Student: The target is an acetyltransferase from Nonlabens: MKRKDLEQQYKELGNQLPMQYPDLNFKNHCYWRIALDQAVGDQWNRHISSPAYKNLSDQQLEDVVSHLKSYQQDEKLLDQHNRDSLKWRGKL

The starting antibody Fv, numbered sequentially along each chain, is: VH: EVKLVESGGGLVKPGGSLKLSCAASGFTISQDENSWVRQTADKRLEWVASIGESLQTYYSGSVKGRFTISRDIARNILYLQMSSLRSEDTAMYYCAREDDDNGVFDHWGQGTLVTVSS VL: DVVVTQTPLSLPVSLGDQASISCRSSEVPSRHLSDFSDEWYLQKPGQSPKLLIYKDDIKAPGVPDRFSGSGSGTDFTLKISRVEAEDLGVYYCFDDAWRPDKFGGGTKLEIK

Modelled complex:
């Protein structure tokens, strides 16, 4: 899959997820943070320059898109990955 | 270099209409979320409206139903159509780009002044 | 609606002083824990606002080391270890986790 197609999916999925979970009050960048953190195993800002979607490796971007797709089907996974992000960021 | 330039401000009577423009360069406006933020004379900042790359629009409660955010992708311009203007809409209007991954206003224009007065 | 409370409203200092500015955001109900994080913007006289700090403690490009940010829950702090003349202006906190987006009321950092 071409890099540009993955980048487009990244943006589409992050913009779709808030509409699927309106009761969470999460914005698009909240879902990107959760998936990005999971792909790097830490707060992504320590490892990846902004904008993240242009500076990830191809494998990392594939992993981020895969996580975002999984969140559409599995709210428990979303919650677990959100808790991982909070822990890495010192909020849990 | 990212640059944002607002225009279209001026003096308008209550109940009137005005359309603001924000010309963007150094990035493609359709790739990011862009916003209007206003500053009143007491220096308070108030978010007004946003439009995302997926065309989702958001409005503050104070302007919903009266203002419309839109864009012209071909010209790389963000717009704010203001209608039913009130004296409390008097402010300096800034356009700002939001960094998608962080959700921050990382670039701001210089502003355009709107004065709503009899 | 989210309420963002910023204190103090005015902070008179001498050059070289430490300065501390506080921000508190109200909570919004959610089924999952939210990442309450904060942003700080500085507006120097005659200029538009500029991003200073985001995600509680990350400095924007070009921001001097004398600036630091921190957050715990919904309480956030900006500190300046030694105020310089270029630091004068109005500081705004902002929490973009929720709709509607809200700025704090501003803190004017000014010379005594």
């Amino acid at each position: 899959m071409k890099r540009k197609d993955l980048e487009q999916q990244y943006k589409e999925l992050g913009n779709q997820l808030p509409m699927q979970y309106p009761d969470l009050n999460f914005k698009n960048h909240c879902y990107w943070r959760i998936a990005l953190d999971q792909a790097v195993g830490d707060q992504w800002n320590r490892h990846i320059s902004s904008p993240a979607y242009k500076n990830l490796s191809d494998q990392q971007l594939e992993d981020v898109v895969s996580h975002l797709k999984s969140y559409q089907q599995d709210e428990k996974l979303l919650d677990q990955h959100n808790r991982d992000s909070l822990k890495w960021r010192g909020k849990l | 270099e990212v640059k944002l330039v607002e225009s279209g401000g001026g003096l308008v009577k209550p109940g009137g209409s005005l359309k603001l423009s924000c010309a963007a360069s150094g990035f493609t406006i359709s790739q990011d979320e862009n916003s209007w933020v206003r500053q009143t004379a007491d220096k308070r900042l108030e978010w007004v409206a946003s439009i995302g790359e997926s065309l989702q629009t958001y409005y503050s409660g104070s302007v919903k139903g009266r203002f419309t955010i839109s864009r012209d992708i071909a010209r790389n311009i963000l717009y704010l159509q203001m209608s039913s203007l009130r004296s409390e809409d008097t402010a300096m209007y800034y356009c700002a780009r939001e960094d998608d991954d962080n959700g921050v206003f990382d670039h701001w224009g210089q502003g355009t002044l709107v004065t709503v007065s009899s | 609606d989210v309420v963002v409370t910023q204190t103090p409203l005015s902070l008179p200092v001498s050059l070289g002083d430490q300065a501390s500015i506080s921000c508190r955001s109200s909570e919004v109900p959610s089924r999952h824990l939210s990442d309450f994080s904060d942003e700080w913007y500085l507006q120097k006289p005659g200029q538009s606002p500029k991003l200073l700090i985001y995600k509680d403690d990350i400095k924007a490009p070009g921001v001097p080391d004398r600036f630091s940010g921190s957050g715990s829950g919904t309480d956030f702090t900006l500190k300046i270890s030694r105020v310089e003349a270029e630091d004068l202006g109005v500081y705004y906190c902002f929490d973009d986790a929720w709709r509607p987006d809200k700025f704090g009321g501003g803190t004017k950092l000014e010379i005594k």

Tutor: All structures and binding outcomes here are computed, and none has been tested by experiment.

Student: Does the heavy-chain (HC) change Q56L make the antibody less effective at binding?

Tutor: Yes, it is predicted to be less effective. HC Gln56 only grazes target Asn15, while leucine rests against target Met19. However, HC Ser54 loses its hydrogen bond to target Asn15, and the light chain (LC) loses a hydrogen bond and a salt bridge. The hydrophobic gain apparently cannot cover those losses, so the starting design remains the parent.

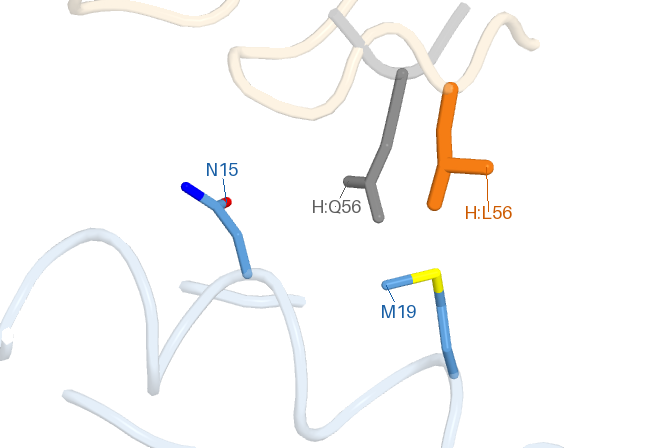
HC Q56L is shown with the old side chain gray, the new one orange, and target Asn15 and Met19 blue. Here and below, any dashes link polar atoms that lie close in one sampled model; some don't hold up in repeat predictions, and the text doesn't count them.

Student: What does HC S54G + LC H32R + LC D35E + LC R99T do to the interaction?

Tutor: It is predicted to loosen it. LC His32 hydrogen-bonds to target Glu75 and Asp79, and arginine keeps neither bond. HC Gly54 cannot make serine's bond to target Asn15, while LC Glu35 reaches target Arg89 but gives up the salt bridge to Lys91. No single change can be blamed.

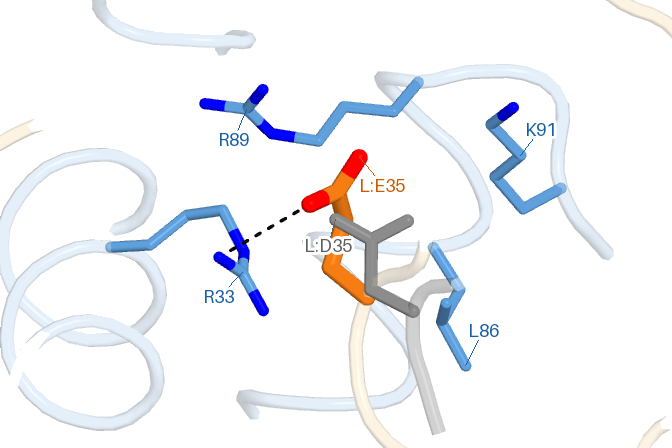
LC D35E is shown with target Arg33, Leu86, Arg89 and Lys91.

Student: Does HC G52E disrupt association?

Tutor: Yes, predicted association is severely disrupted. Neither residue touches the target steadily, so direct contacts don't explain it. Nearby HC Ser54 lets go of target Asn15, suggesting that replacing the small, flexible glycine disturbs CDR-H2.

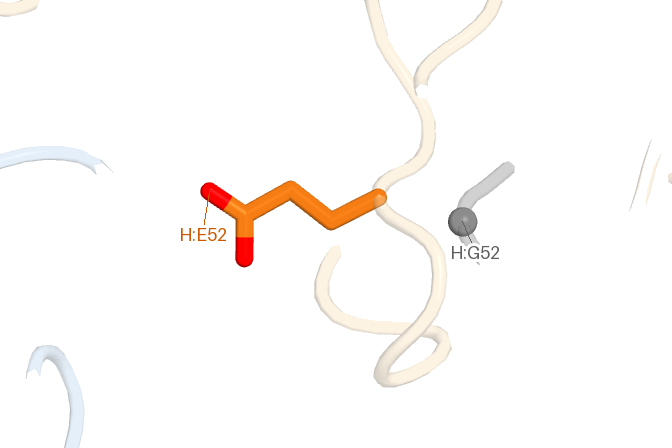
HC G52E is shown with no target residue close enough to draw.

Student: If we make HC Q56T + HC E98N + HC G103N + LC S34V, do we lose affinity?

Tutor: No, predicted affinity is about the same. All four original residues only brush the target. HC Asn103 now lies against target His29, while HC Ser54 loses its hold on target Asn15, and these effects may cancel. The parent stays.

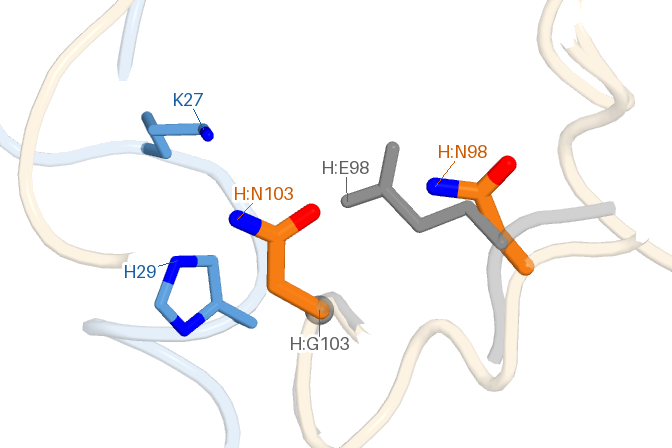
HC G103N + HC E98N is shown with target Lys27 and His29.

Student: What is the expected outcome of HC D100L?

Tutor: Probably diminished binding. This CDR-H3 aspartate forms a salt bridge with target Lys11 and touches Trp32. Leucine contacts both and adds target Tyr53, but cannot pair with a charge. HC Gln31 and HC Glu53 also lose their bonds to that lysine, which may outweigh the added packing.

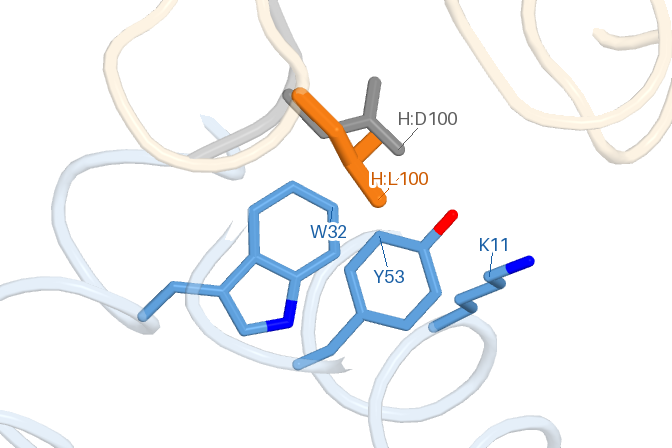
HC D100L is shown with target Lys11, Trp32 and Tyr53.

Student: Does HC G52E + HC E53M + HC D100L + HC D101E render the binder less effective?

Tutor: No, it is predicted to be more effective, and this becomes the parent. One carbon longer than aspartate, HC Glu101 keeps the hydrogen bonds to target Tyr10 and the Ala52 backbone, adds one to the Tyr53 backbone, and gains packing against Tyr10, Trp32 and Leu36. HC Met53 and HC Leu100 lie against target Lys11 in place of salt bridges, and HC Glu52 now hydrogen-bonds to target Asn28. Alone, HC G52E is far worse and HC D100L probably worse, so context seems to matter, though this step isolates no cause.

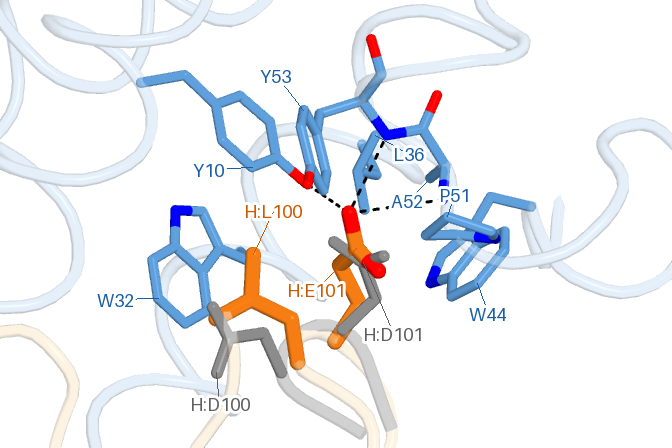
HC D101E + HC D100L is shown with target Tyr10, Trp32, Leu36, Trp44, Pro51, Ala52 and Tyr53.

Student: What does HC S54H + HC E101M + LC D96Q do to the interaction?

Tutor: It loosens the predicted interaction greatly. No reliable binding arrangement emerges, so the new contacts are unknown. Methionine cannot reproduce the hydrogen bonds of HC Glu101, a plausible cause, but the step also replaces LC Asp96, which bonds to target His29.

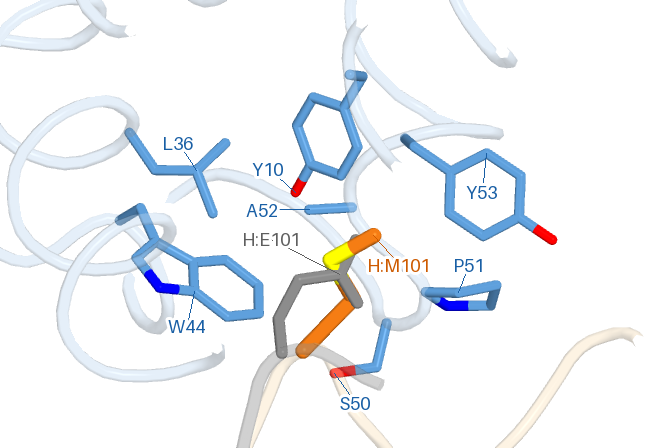
HC E101M is laid onto the parent's pose, with target residues including Tyr10, Trp44, Ala52 and Tyr53.

Student: Does LC D35N + LC F36L + LC D57W disrupt association?

Tutor: No, modelled association is essentially unaffected, and the parent stays. LC Asn35 trades the salt bridge with target Arg33 for hydrogen bonds. LC Leu36 keeps the bond to target Lys91, which uses the binder's backbone. LC Trp57 adds contacts with target Gln43 and Arg46, perhaps offsetting the lost charge pair.

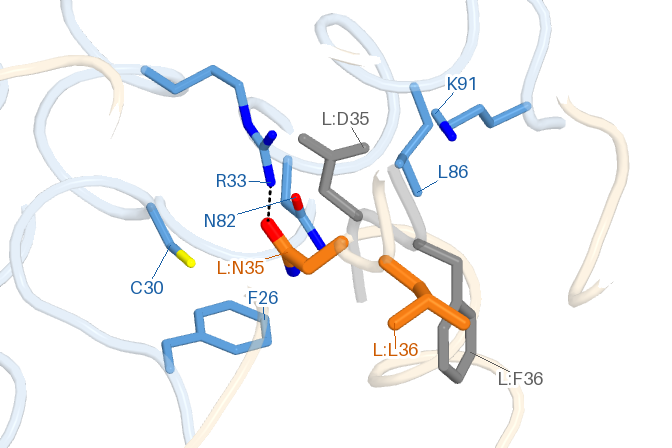
LC D35N + LC F36L is shown with target residues including Phe26, Cys30, Arg33 and Lys91.

Student: If we make HC S54G alone, do we lose affinity?

Tutor: No, predicted affinity is kept. In this parent HC Ser54 only skims target Asn15, so removing its hydroxyl has little to cost. With no gain, serine stays.

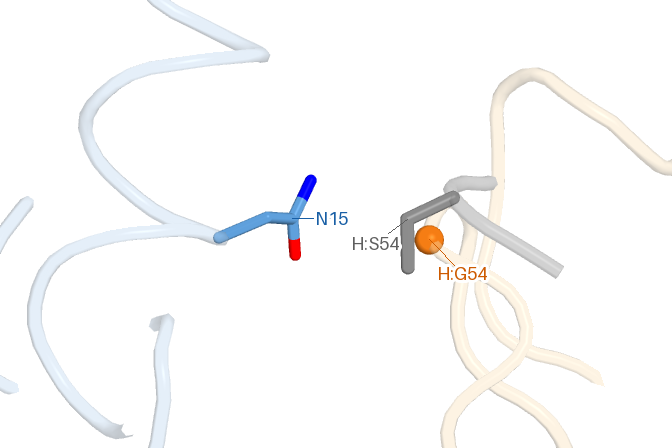
HC S54G is shown with target Asn15.

Student: What should we expect from HC D99K + LC S30D + LC D35R + LC D101T?

Tutor: Greatly diminished binding is expected. LC Arg35 loses aspartate's salt bridge to target Arg33 and has no stable contact, consistent with repulsion from a basic patch. LC Thr101 loses the bridge to target Lys27, although HC Glu98 and LC Asp96 pick that lysine up. The other two positions have little contact before or after, but may contribute.

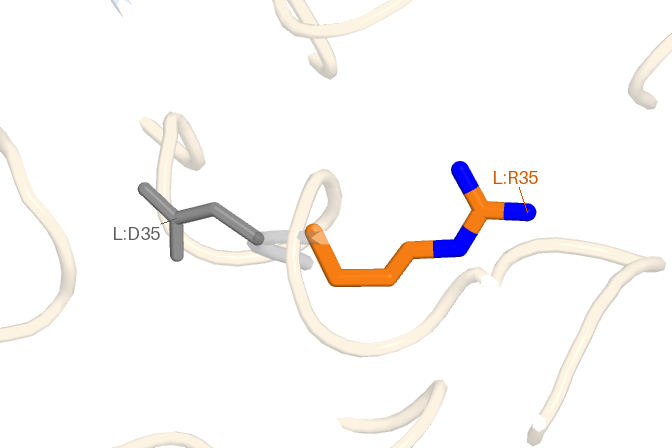
LC D35R is shown with the parent laid onto the new pose and no target residue close enough to draw.

Student: Does LC S34Q + LC D35E + LC A97L make binding less effective?

Tutor: No, the prediction is more effective binding, and this is the new parent. Where serine hardly reaches, LC Gln34 hydrogen-bonds to the target's Leu24 backbone and rests on Phe26. LC Glu35 bridges to target Arg89 as well as Arg33, while LC Leu97 stays peripheral. Longer reach in CDR-L1 plausibly helps, though LC D35E also appears in an earlier losing combination.

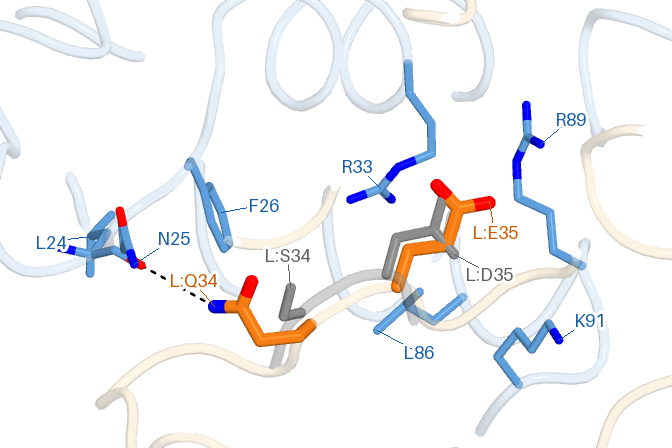
LC D35E + LC S34Q is shown with target residues including Leu24, Phe26, Arg33 and Arg89.

Student: What does HC Q31E do to the interaction?

Tutor: Nothing notable; the predicted interaction holds. A hydrogen bond from CDR-H1 to target Lys11 becomes a salt bridge. The cost of pulling a charge out of water may cancel the added attraction, and glutamine stays.

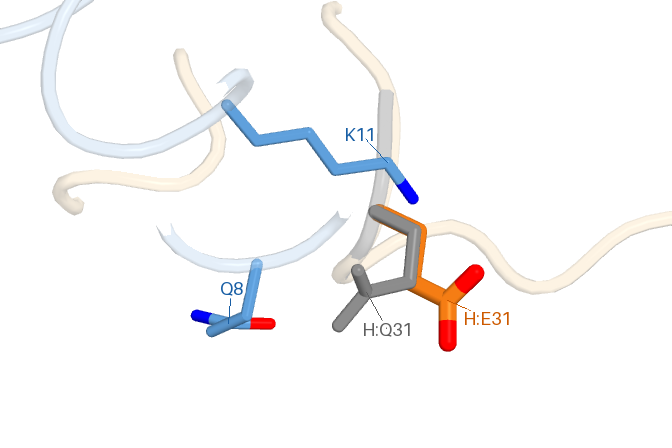
HC Q31E is shown with target Gln8 and Lys11.

Student: Does HC Q31R + HC E101D + LC E35S + LC R99L disrupt association?

Tutor: Yes, severe disruption is predicted. HC Arg31 puts a positive charge beside target Lys11. The shorter HC Asp101 no longer reaches target Trp32, Leu36 or the Tyr53 backbone. LC Ser35 loses both arginine salt bridges, and LC Leu99 leaves target Lys27. Several of these losses may add up.

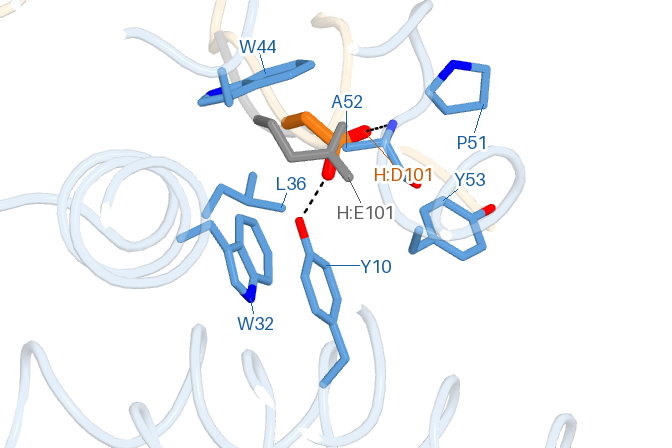
HC E101D is shown with target residues including Tyr10, Trp32, Leu36 and Tyr53.

Student: If we make LC D101Q, do we lose affinity?

Tutor: No, computed affinity is kept, although this CDR-L3 position loses its salt bridge to target Lys27. That pair seems to contribute little overall. The parent is unchanged.

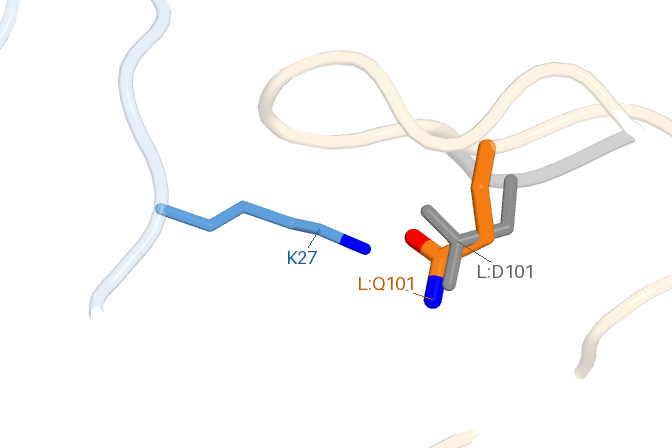
LC D101Q is shown with target Lys27.

Student: What is the expected outcome of HC S54P?

Tutor: Binding is expected to be about unchanged. Proline drops serine's faint contact with target Asn15, while the backbone of HC Met53 gains a hydrogen bond to it. The position appears tolerant, and serine remains.

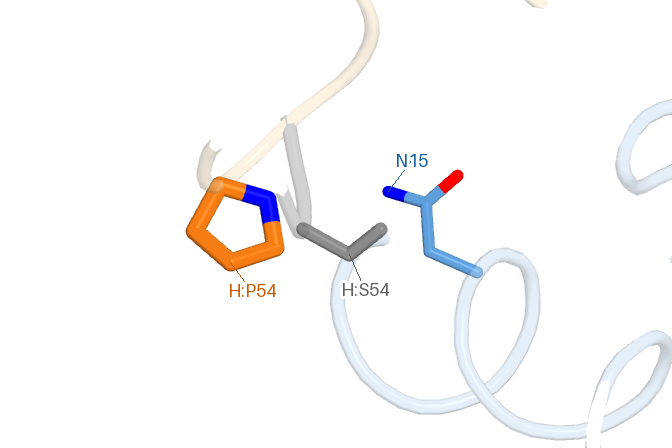
HC S54P is shown with target Asn15.

Student: Does LC Y54Q render the binder less effective?

Tutor: Yes, less effective in the prediction. Both side chains at this framework position merely graze target Asn45. Elsewhere, LC Glu35 loses its bridge to target Arg89, which pairs with LC Asp56, and LC Leu33 leaves target Leu86 and Leu92. The tyrosine may help indirectly by positioning the loops.

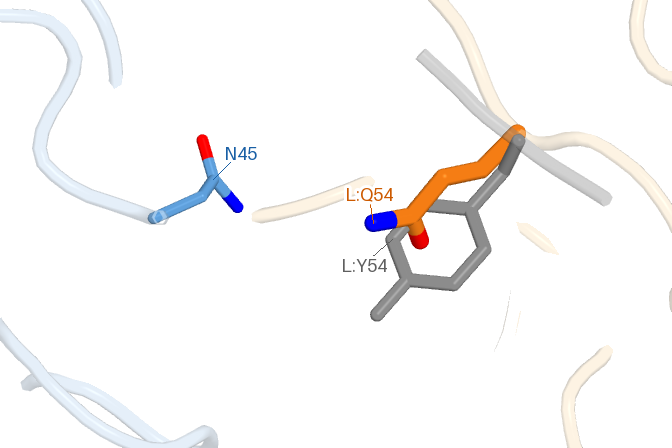
LC Y54Q is shown with target Asn45.

Student: What does LC E35D + LC Y54T + LC R99Y + LC D101Y do to the interaction?

Tutor: It loosens the modelled interaction. LC Asp35 touches target Lys91 but bridges to neither Arg33 nor Arg89, and neither new tyrosine holds target Lys27. LC Leu33 again loses its packing as LC Tyr54 is replaced, which fits a supporting role for that ring without proving it.

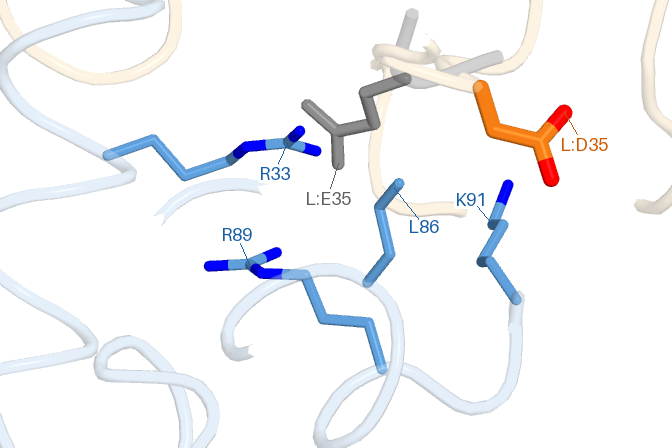
LC E35D is shown with target Arg33, Leu86, Arg89 and Lys91.

Student: Does HC L100F disrupt association?

Tutor: No, association is predicted to improve, and the change is kept. Phenylalanine retains leucine's contacts with target Lys11, Trp32 and Tyr53 and adds Tyr10. A broad ring seems to suit this aromatic patch, even though HC Glu101 loses its packing against target Leu36 and Trp44.

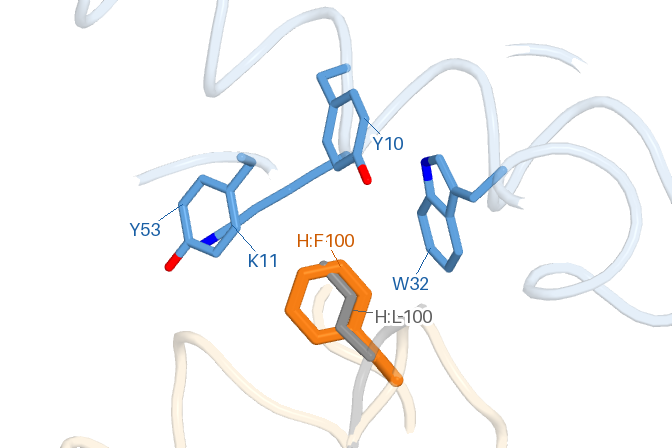
HC L100F is shown with target Tyr10, Lys11, Trp32 and Tyr53.

Student: Which design is best overall?

Tutor: The one carrying HC G52E + HC E53M + HC D100F + HC D101E + LC S34Q + LC D35E + LC A97L. Its interface is confidently modelled, and it is predicted to bind far better than the start: VH: EVKLVESGGGLVKPGGSLKLSCAASGFTISQDENSWVRQTADKRLEWVASIEMSLQTYYSGSVKGRFTISRDIARNILYLQMSSLRSEDTAMYYCAREDFENGVFDHWGQGTLVTVSS VL: DVVVTQTPLSLPVSLGDQASISCRSSEVPSRHLQEFSDEWYLQKPGQSPKLLIYKDDIKAPGVPDRFSGSGSGTDFTLKISRVEAEDLGVYYCFDDLWRPDKFGGGTKLEIK

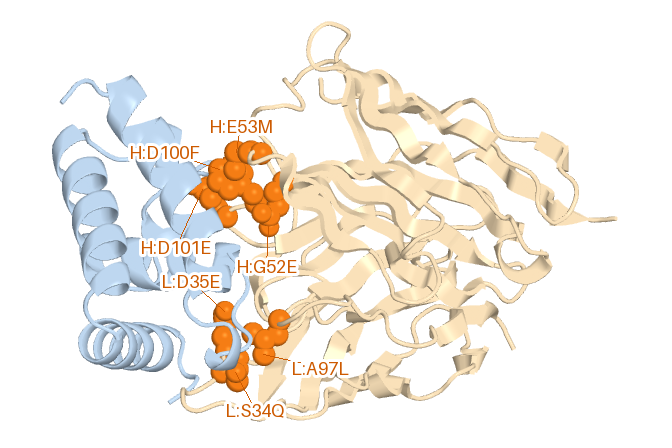
The whole final complex is shown with the target pale blue, the binder pale orange, and side chains that differ from the start as orange spheres.

Student: What does this target want from a binder?

Tutor: In CDR-H3, the predictions favor an aromatic HC Phe100 against target Tyr10, Trp32 and Tyr53, the only gain traced to a single change. Beside it they favor HC Glu101, long enough to hydrogen-bond to target Tyr10 and the backbone of Ala52 and Tyr53. HC Glu52 and HC Met53 are supported only as part of a combination.

In CDR-L1, they favor the long, acidic LC Glu35 facing target Arg33 and Arg89, with LC Gln34 on target Phe26 and hydrophobic LC Leu33 on target Leu86. They also favor keeping LC Tyr54, despite its scant direct contact.

They argue against combinations that put positive charge at HC position 31 or LC position 35, or that shorten HC Glu101 or make it nonpolar. In the improved parents, HC position 54 tolerates glycine or proline, and neither adding a salt bridge to target Lys11 nor removing one from target Lys27 notably shifts predicted binding.